Nanobody recognition of a bacterial SCP2 domain-containing protein

The target, a bacterial SCP2 domain-containing protein: MRDFAQVLQTATEDFEFNREMRYYTGKLHVSIGNKAWLANYDDGKLLSVEPSGTDPEGAAIWIKGTDEQWNDMTAEYPRPFFQSLQSSSAKHGVLLSNTHQLYAYLPALNRLMQIFRQLNVKGA

The starting binder, a nanobody numbered sequentially along its chain: EVQLVESGGGLVQPGGSLRLSCAASGFTFSYALMSWVRQAPGKGLEWIGRIAMNGNTKYNPSLKSLVTISRDNSKNTLYLQMNSLRAEDTATYYCAKPKLGSSDYSDSIEALAYWGQGTTVTVSS

A model of the two together, with the target as the first chain:
């Protein structure tokens, strides 16, 4: 599985991600098993990404899952209901922040998952 | 642990130019937002600007025409280029890094948790 900081860096060059992430000012926290990252955005632009503890640090958008859940979400051909963050949460117990910002930027976050999948396939 | 070490300060004549360096260690420099701040003798801290991981910069409007922030991620080094220096630019110059989890990166000294010891620039005839 690719390093999440590299996935975010790659996403800064993706037209669809940039379009869907535009205007977001705030933090994005991602927890994958016992590893986590905190990213900061200003008007859709990625300012920094750093290793973090698994506490979301007050991020308006956060996604938390086990290593296995993330392996399933980022597989080339995800198992049933791992194809979107919404279904991963509803059916597989992936945790999402219950915030207006998460729902507003869900298209960007699902595009980020597609980018993650693409990078995993290339590195596999 | 985060370590920041500034260098390149010294005596410079009015109208001159100077480039300051900040050597960074103890964190992944290429993914970090980095800032420059200065403090003139007897005055408070003045935010100069910051540079995001991708090289995007933001500057204090009053200093924007005088300074350029850059970074070399392969050397873990942050730079401050200063031109057309005046006596009022005499100060100790600090590189700084925000606290993990801070969302207040815009124009804010309050978010800066890690500081170097500073390098002193004196602008005098």
């Amino acid at each position: 599985m690719r390093d999440f900081a590299q996935v975010l860096q790659t996403a800064t060059e993706d037209f669809e991600f940039n379009r869907e992430m535009r205007y977001y000012t705030g933090k994005l926290h991602v927890s994958i098993g016992n590893k986590a990252w905190l990213a900061n955005y200003d008007d859709g632009k990625l300012l920094s990404v750093e290793p973090s503890g698994t506490d979301p640090e007050g991020a308006a958008i956060w996604i938390k899952g086990t290593d296995e859940q993330w392996n399933d979400m980022t597989a080339e051909y995800p198992r049933p209901f791992f194809q979107s963050l919404q279904s991963s949460s509803a059916k597989h117990g992936v945790l999402l922040s219950n915030t207006h910002q998460l729902y507003a930027y869900l298209p960007a976050l699902n595009r980020l998952m597609q980018i993650f999948r693409q990078l995993n396939v290339k590195g596999a | 642990e985060v370590q920041l070490v500034e260098s390149g300060g010294g005596l410079v004549q009015p109208g001159g130019s100077l480039r300051l360096s900040c050597a960074a260690s103890g964190f992944t420099f290429s993914y970090a937002l980095m800032s420059w701040v200065r403090q003139a003798p007897g005055k408070g801290l003045e935010w100069i600007g910051r540079i995001a991981m991708n090289g995007n910069t933001k500057y204090n409007p009053s200093l924007k025409s005088l300074v350029t922030i850059s970074r070399d991620n392969s050397k873990n080094t942050l730079y401050l280029q200063m031109n057309s220096l005046r006596a009022e630019d005499t100060a100790t110059y600090y590189c700084a890094k925000p606290k993990l989890g801070s969302s207040d990166y815009s124009d804010s000294i309050e978010a800066l948790a890690y500081w170097g010891q500073g390098t002193t620039v004196t602008v005098s005839s």

All structures here are computed, and every binding outcome is inferred from them rather than measured.

Mutant 1. With aspartate in place of both Ser103 and Tyr105 in the binder's CDR3, predicted recognition of the target is about unchanged. Asp103 turns a packing contact with target Lys27 into a salt bridge, while Asp105 loses the tyrosine's hydrogen bond to target Asn40 and its packing against Asn40 and Leu47. Gain and loss may cancel, and the starting design stays.

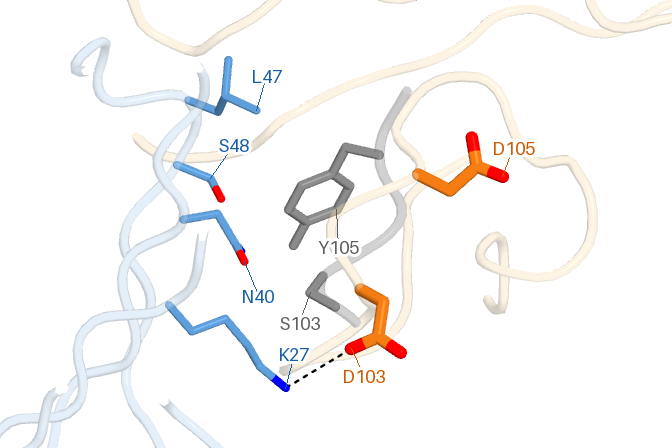
Aspartates in place of Ser103 and Tyr105, with old side chains gray, new ones orange, and target Lys27, Asn40, Leu47 and Ser48 blue. Throughout, dashed lines are the polar contacts of just the one model drawn; the description keeps to bonds found in a majority of the models.

Mutant 2. For threonine in place of Met53 (CDR2) and tyrosine in place of Leu100 (CDR3), the computed binding verdict is worse. Met53 lies across the target strand from Leu46 to Val49, and Leu100 against target Leu38. The mutant cannot be placed reliably, so neither edit can be singled out, and both are dropped.

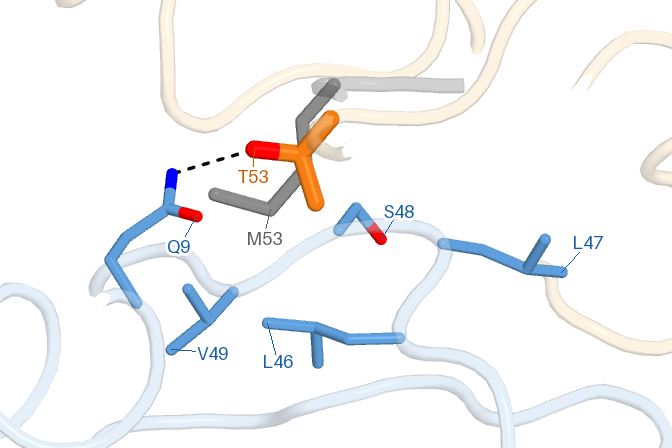
Threonine in place of Met53, beside target Gln9 and Leu46 to Val49.

Mutant 3. As far as predicted binding goes, isoleucine in place of Ala52 (CDR2) with tyrosine in place of Gly101 (CDR3) is highly detrimental. Ala52 rests on target Leu47, and the Gly101 backbone hydrogen-bonds to target Lys27. Larger residues may not fit, although the mutant's own contacts are uncertain.

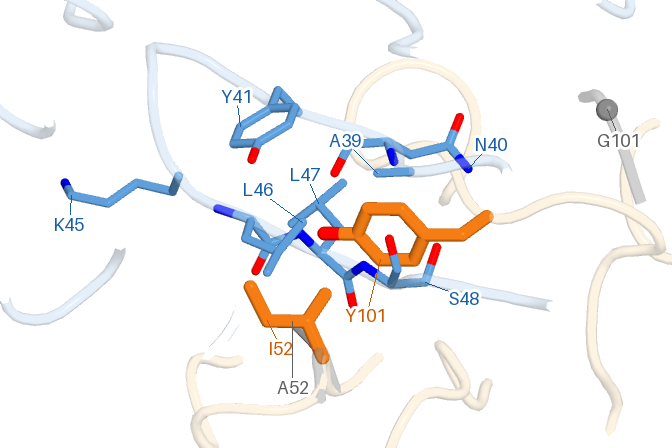
Isoleucine in place of Ala52 and tyrosine in place of Gly101, overlaid on the earlier pose near target Asn40 and Leu47.

Mutant 4. With phenylalanine in place of Leu33 in CDR1, modelled recognition is far poorer. Leucine meets target Leu47, and this edit alone leaves no dependable arrangement of the complex. A rigid ring probably suits this hydrophobic contact less well than the smaller aliphatic chain.

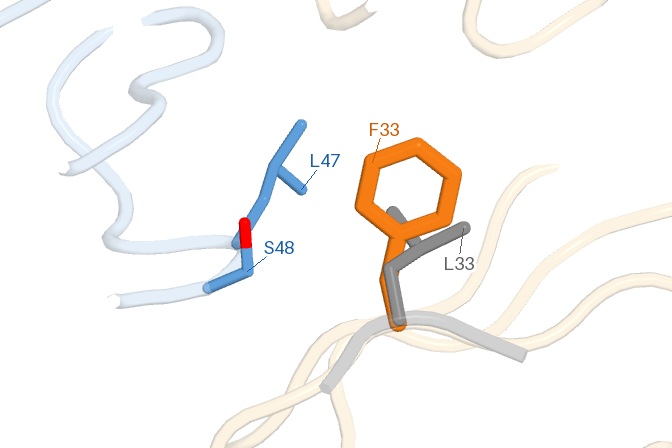
Phenylalanine in place of Leu33, beside target Leu47 and Ser48.

Mutant 5. For aspartate in place of Tyr31 (CDR1) and histidine in place of Ser102 (CDR3), the predicted verdict is much worse. Tyr31 covers target Ala5 and Val49 and pairs with the Val49 backbone, whereas Ser102 only grazes target Asn40. Trading a ring for a charge beside nonpolar residues is a plausible cause, but the mutant's placement is unresolved.

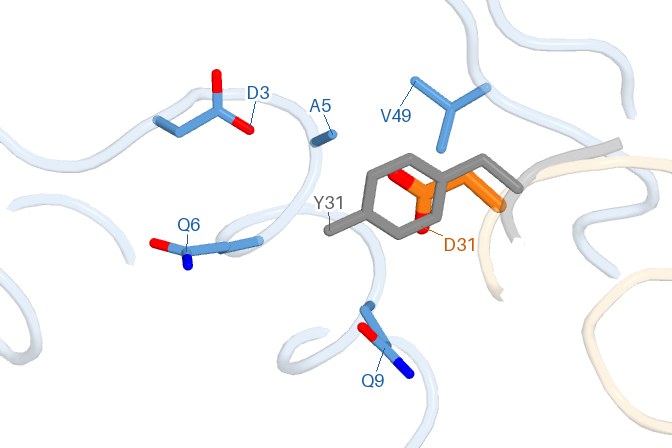
Aspartate in place of Tyr31, near target Asp3, Ala5 and Val49.

Mutant 6. For expected binding, isoleucine in place of Met53 with histidine in place of Lys97 (CDR3) is strongly detrimental. No trustworthy complex emerges. Histidine, shorter and mostly uncharged, is unlikely to preserve the lysine's salt bridge to target Glu50, and branched isoleucine may follow the target strand less well than methionine.

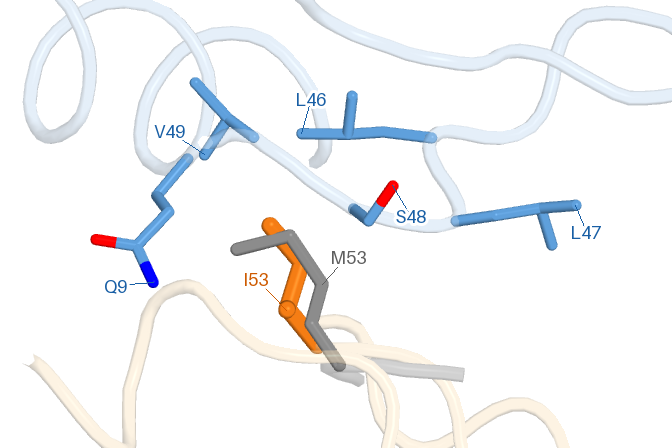
Isoleucine in place of Met53, beside target Gln9 and Leu46 to Val49.

Mutant 7. With lysine in place of Ser30 in CDR1, predicted recognition is better. Neither residue makes a lasting contact with the target. Neighbouring binder Tyr31 gains packing against target Gln9, but the contacts offer no direct explanation. Lys30 is carried forward.

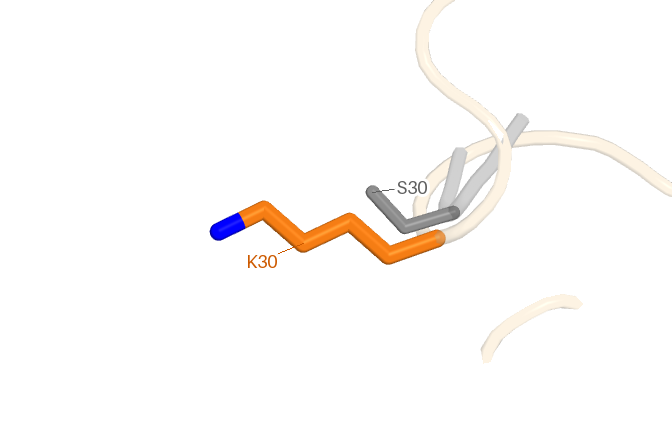
Lysine in place of Ser30, with no target residue near enough to draw.

Mutant 8. For alanine in place of Leu100 and proline in place of Ser106, both in CDR3, the computed verdict improves. Position 100 gives up target Leu38 and Ser52 for packing against Glu50 and a backbone hydrogen bond to Asn40. Pro106 reaches target Leu47, where serine has no stable partner. The binder's Ser102 backbone also bonds to target Lys27, although binder Asp107 now approaches the like charge of target Asp42. The loop may settle more snugly, and both edits join the best design so far.

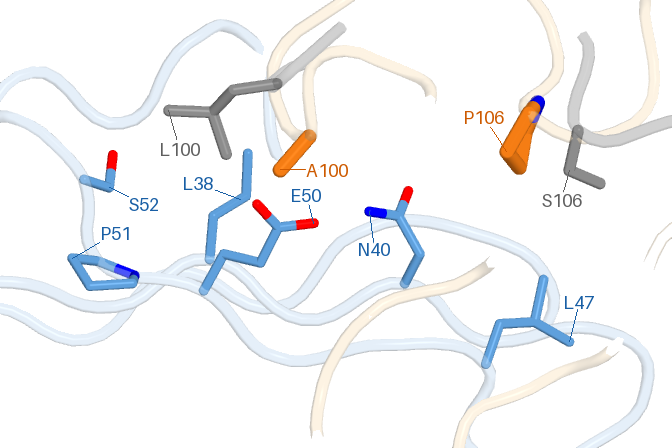
Alanine in place of Leu100 and proline in place of Ser106, near target Leu38, Asn40, Leu47 and Glu50.

Mutant 9. As for modelled binding, tyrosine in place of Ala52 with histidine in place of Lys58, both in CDR2, is very detrimental. Ala52 contacts target Leu47, and Lys58 lightly brushes target Asp42. The new contacts are unclear, but crowding at position 52 would also fit mutant 3.

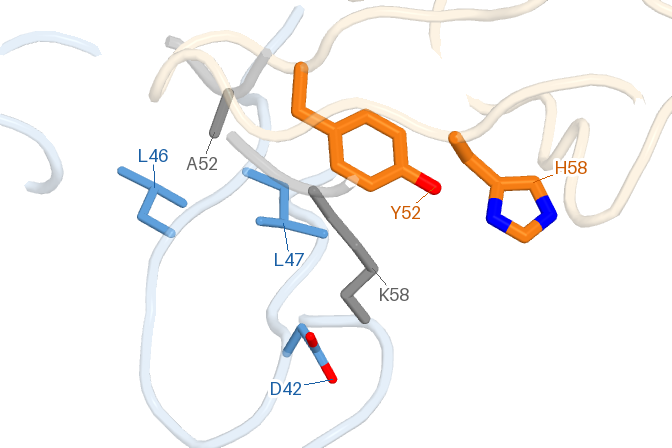
Tyrosine in place of Ala52 and histidine in place of Lys58, near target Asp42, Leu46 and Leu47.

Mutant 10. With leucine in place of Tyr31, predicted recognition is poorer. Leucine keeps the packing against target Gln9 and Val49 and the backbone hydrogen bond, but misses Ala5. Binder Ala100 also loses target Glu50. The longer aromatic side chain appears to span helix and strand better, and it stays.

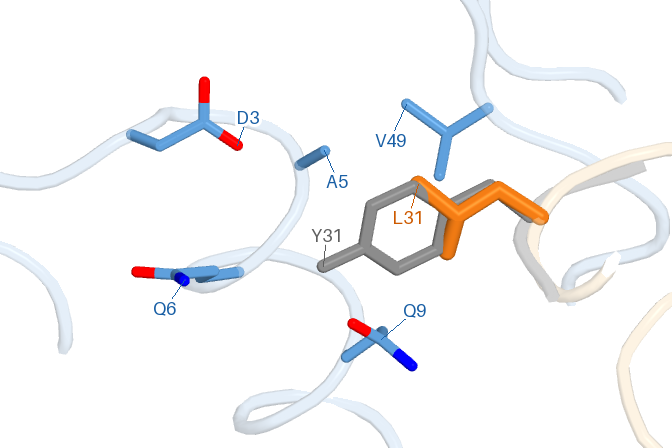
Leucine in place of Tyr31, near target Ala5, Gln9 and Val49.

Mutant 11. For tyrosine in place of Ala100, the computed verdict is worse. The ring lies against target Leu38, Pro51 and Ser52, but the backbone bond to Asn40 and the contact with Glu50 disappear. A close backbone approach seems to be worth more here than added side-chain surface.

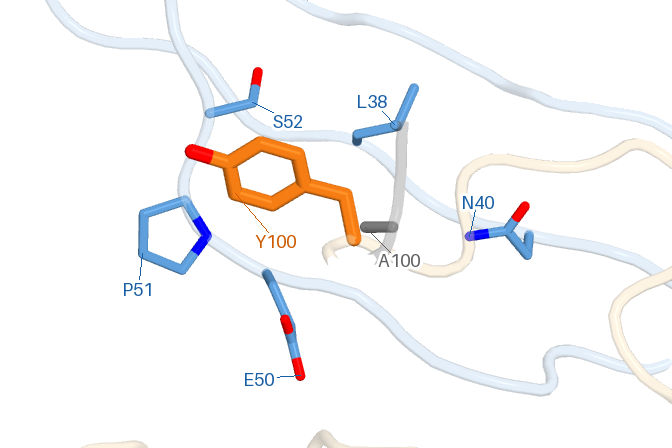
Tyrosine in place of Ala100, among target Leu38, Asn40 and Glu50 to Ser52.

Mutant 12. As far as predicted binding goes, tryptophan in place of Tyr31 with lysine in place of Ala32 (CDR1) is severely detrimental. Ala32 skims target Leu47, Ser48 and Glu50. Extra bulk could disturb the adjacent backbone pairing with target Val49, though no reliable structure confirms this.

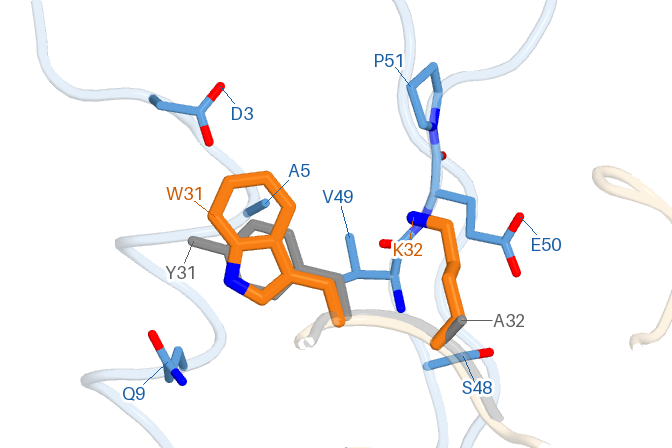
Tryptophan in place of Tyr31 and lysine in place of Ala32, overlaid on the earlier pose near target Ala5, Val49 and Glu50.

Mutant 13. With phenylalanine in place of Ala32 and glutamine in place of Met53, modelled recognition is far poorer. In the best design so far, Met53 touches target Gln9 as well as the strand. The mutant's position is uncertain; polar glutamine may replace that packing badly, or phenylalanine may crowd the strand.

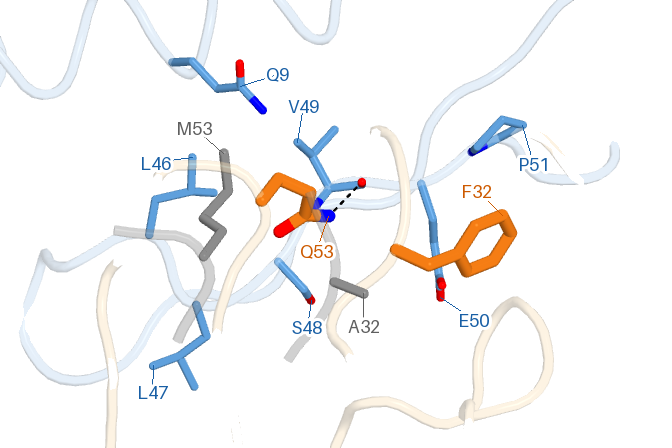
Phenylalanine in place of Ala32 and glutamine in place of Met53, along target Leu46 to Pro51.

Mutant 14. For tryptophan in place of Tyr31 and aspartate in place of Ala32, the predicted verdict is much worse. The grip around target Val49 gives way to an ill-defined complex. Opposite charges at position 32 fare alike, which suggests a problem with size there or with the shared tryptophan.

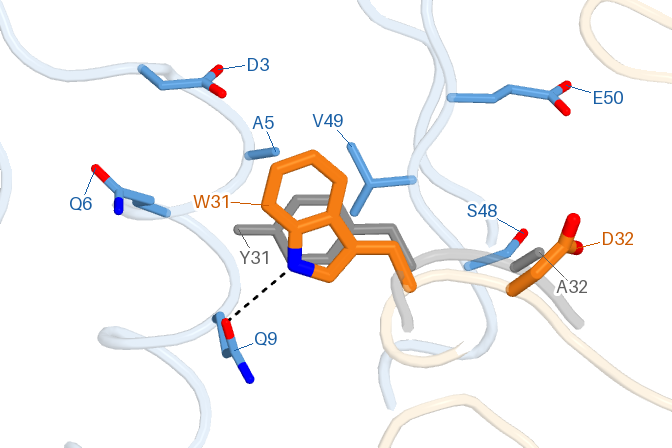
Tryptophan in place of Tyr31 and aspartate in place of Ala32, near target Ala5, Val49 and Glu50.

Mutant 15. For expected binding, phenylalanine in place of Leu33 with tyrosine in place of Gly101 is highly detrimental. Phe33 keeps target Leu47 and adds Asn40 and Ser48. Tyr101 meets target Ser52 and Gly53, whereas glycine only grazes Lys27, Leu38 and Glu57. However, binder Arg50 loses its salt bridge to target Asp42, and Met53 loses target Gln9. The rings may shift the binder at a cost that outweighs the separation of its Asp107 from target Asp42.

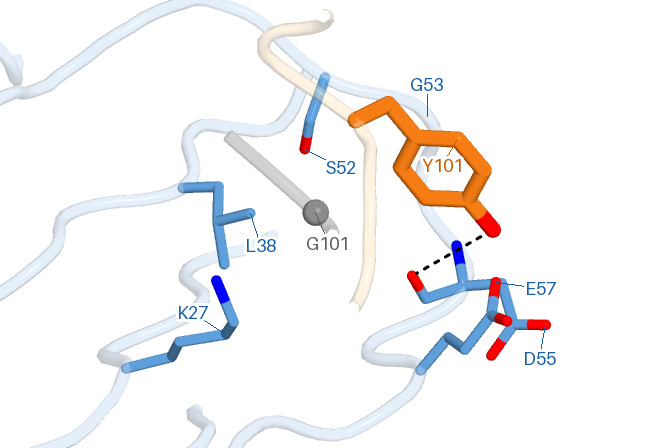
Tyrosine in place of Gly101, near target Lys27, Leu38, Ser52 and Gly53.

Mutant 16. With isoleucine in place of Tyr31 and threonine in place of Met53, computed recognition is far poorer. Both backbone hydrogen bonds, to target Val49 and Leu47, survive. Yet Ile31 exchanges target Ala5 and Gln9 for Glu50, while Thr53 hydrogen-bonds to target Gln9 but no longer reaches Val49. Backbone pairing apparently needs broad side-chain packing around it.

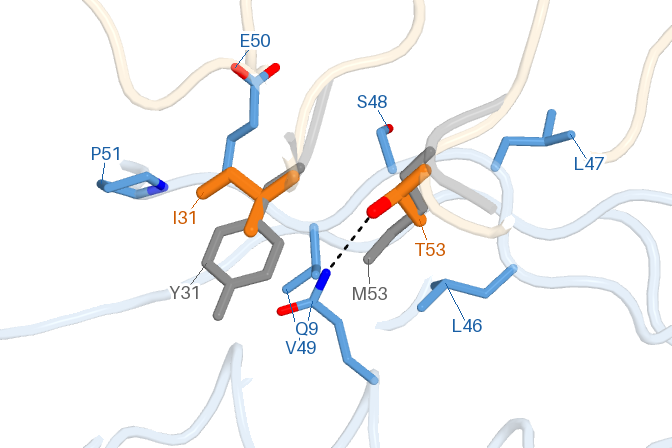
Isoleucine in place of Tyr31 and threonine in place of Met53, beside target Gln9 and Leu46 to Pro51.

Mutant 17. For methionine in place of Ala52 and tryptophan in place of Met53, the modelled verdict is much worse. Both original residues sit against target Leu47, and the enlarged pair finds no convincing placement. Lack of room along the strand is a likely reason.

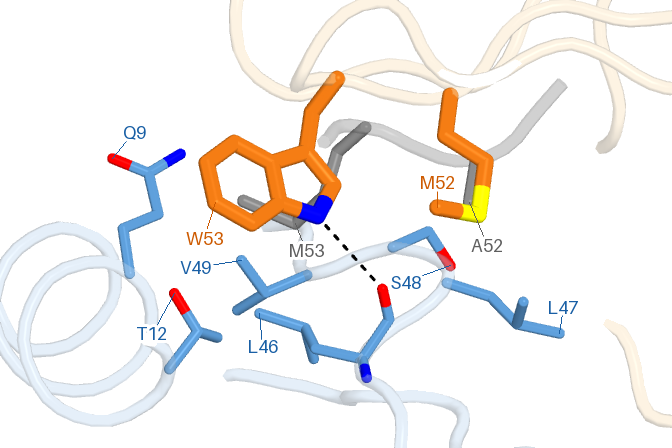
Methionine in place of Ala52 and tryptophan in place of Met53, near target Thr12 and Leu46 to Val49.

Mutant 18. As far as predicted binding goes, threonine in place of Asn54 with aspartate in place of Asn56, both in CDR2, is beneficial. The asparagines make only glancing contact with target Leu46 and Lys45, respectively. Thr54 now packs against target Thr12, and Asp56 forms a salt bridge with target Lys45. The added methyl group and the complementary charge may each help, and both edits are kept.

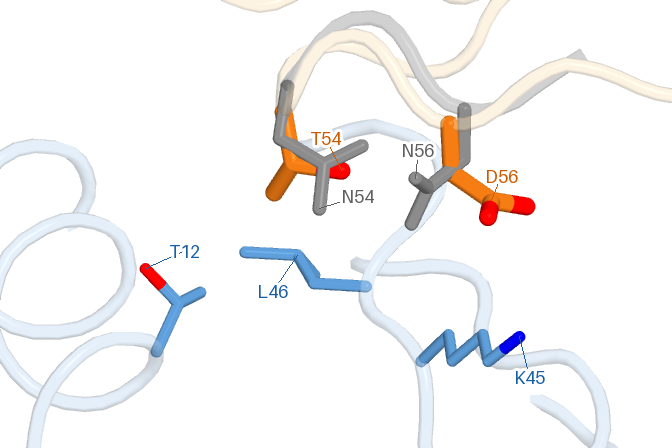
Threonine in place of Asn54 and aspartate in place of Asn56, beside target Thr12, Lys45 and Leu46.

The best design overall carries Lys30, Thr54, Asp56, Ala100 and Pro106, and is predicted to bind far better than the start: EVQLVESGGGLVQPGGSLRLSCAASGFTFKYALMSWVRQAPGKGLEWIGRIAMTGDTKYNPSLKSLVTISRDNSKNTLYLQMNSLRAEDTATYYCAKPKAGSSDYPDSIEALAYWGQGTTVTVSS

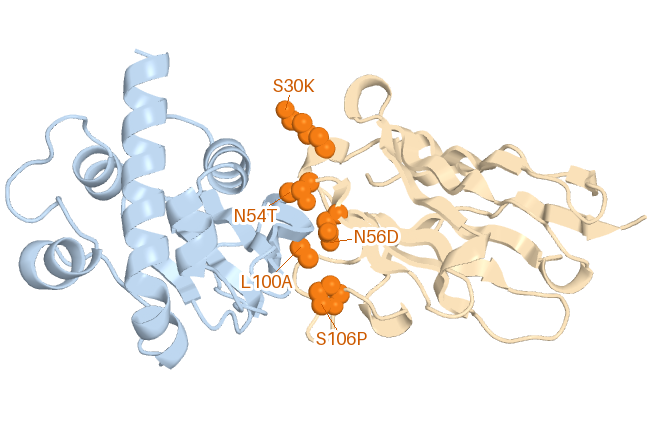
The final complex, with the target pale blue, the binder pale orange and side chains that differ from the start as orange spheres.

The predictions favor a binder that pairs with the target's Leu46 to Val49 strand through the backbones of positions 31 and 53. Tyrosine at 31 and methionine at 53 extend this contact to the nearby helix, while binder Leu33, Ala52 and Pro106 gather compact nonpolar side chains around target Leu47. A small residue at 100 is preferred, with CDR3 backbone hydrogen bonds to target Asn40 and Lys27.

Around this core, the favored design matches charges: binder Arg50 and Lys58 with target Asp42, binder Asp56 with target Lys45, and binder Lys97 with target Glu50. Single edits argue against phenylalanine at binder position 33, leucine at 31 and tyrosine at 100. Paired edits suggest, less firmly, keeping Met53 and avoiding larger residues at 32, 52 and 101.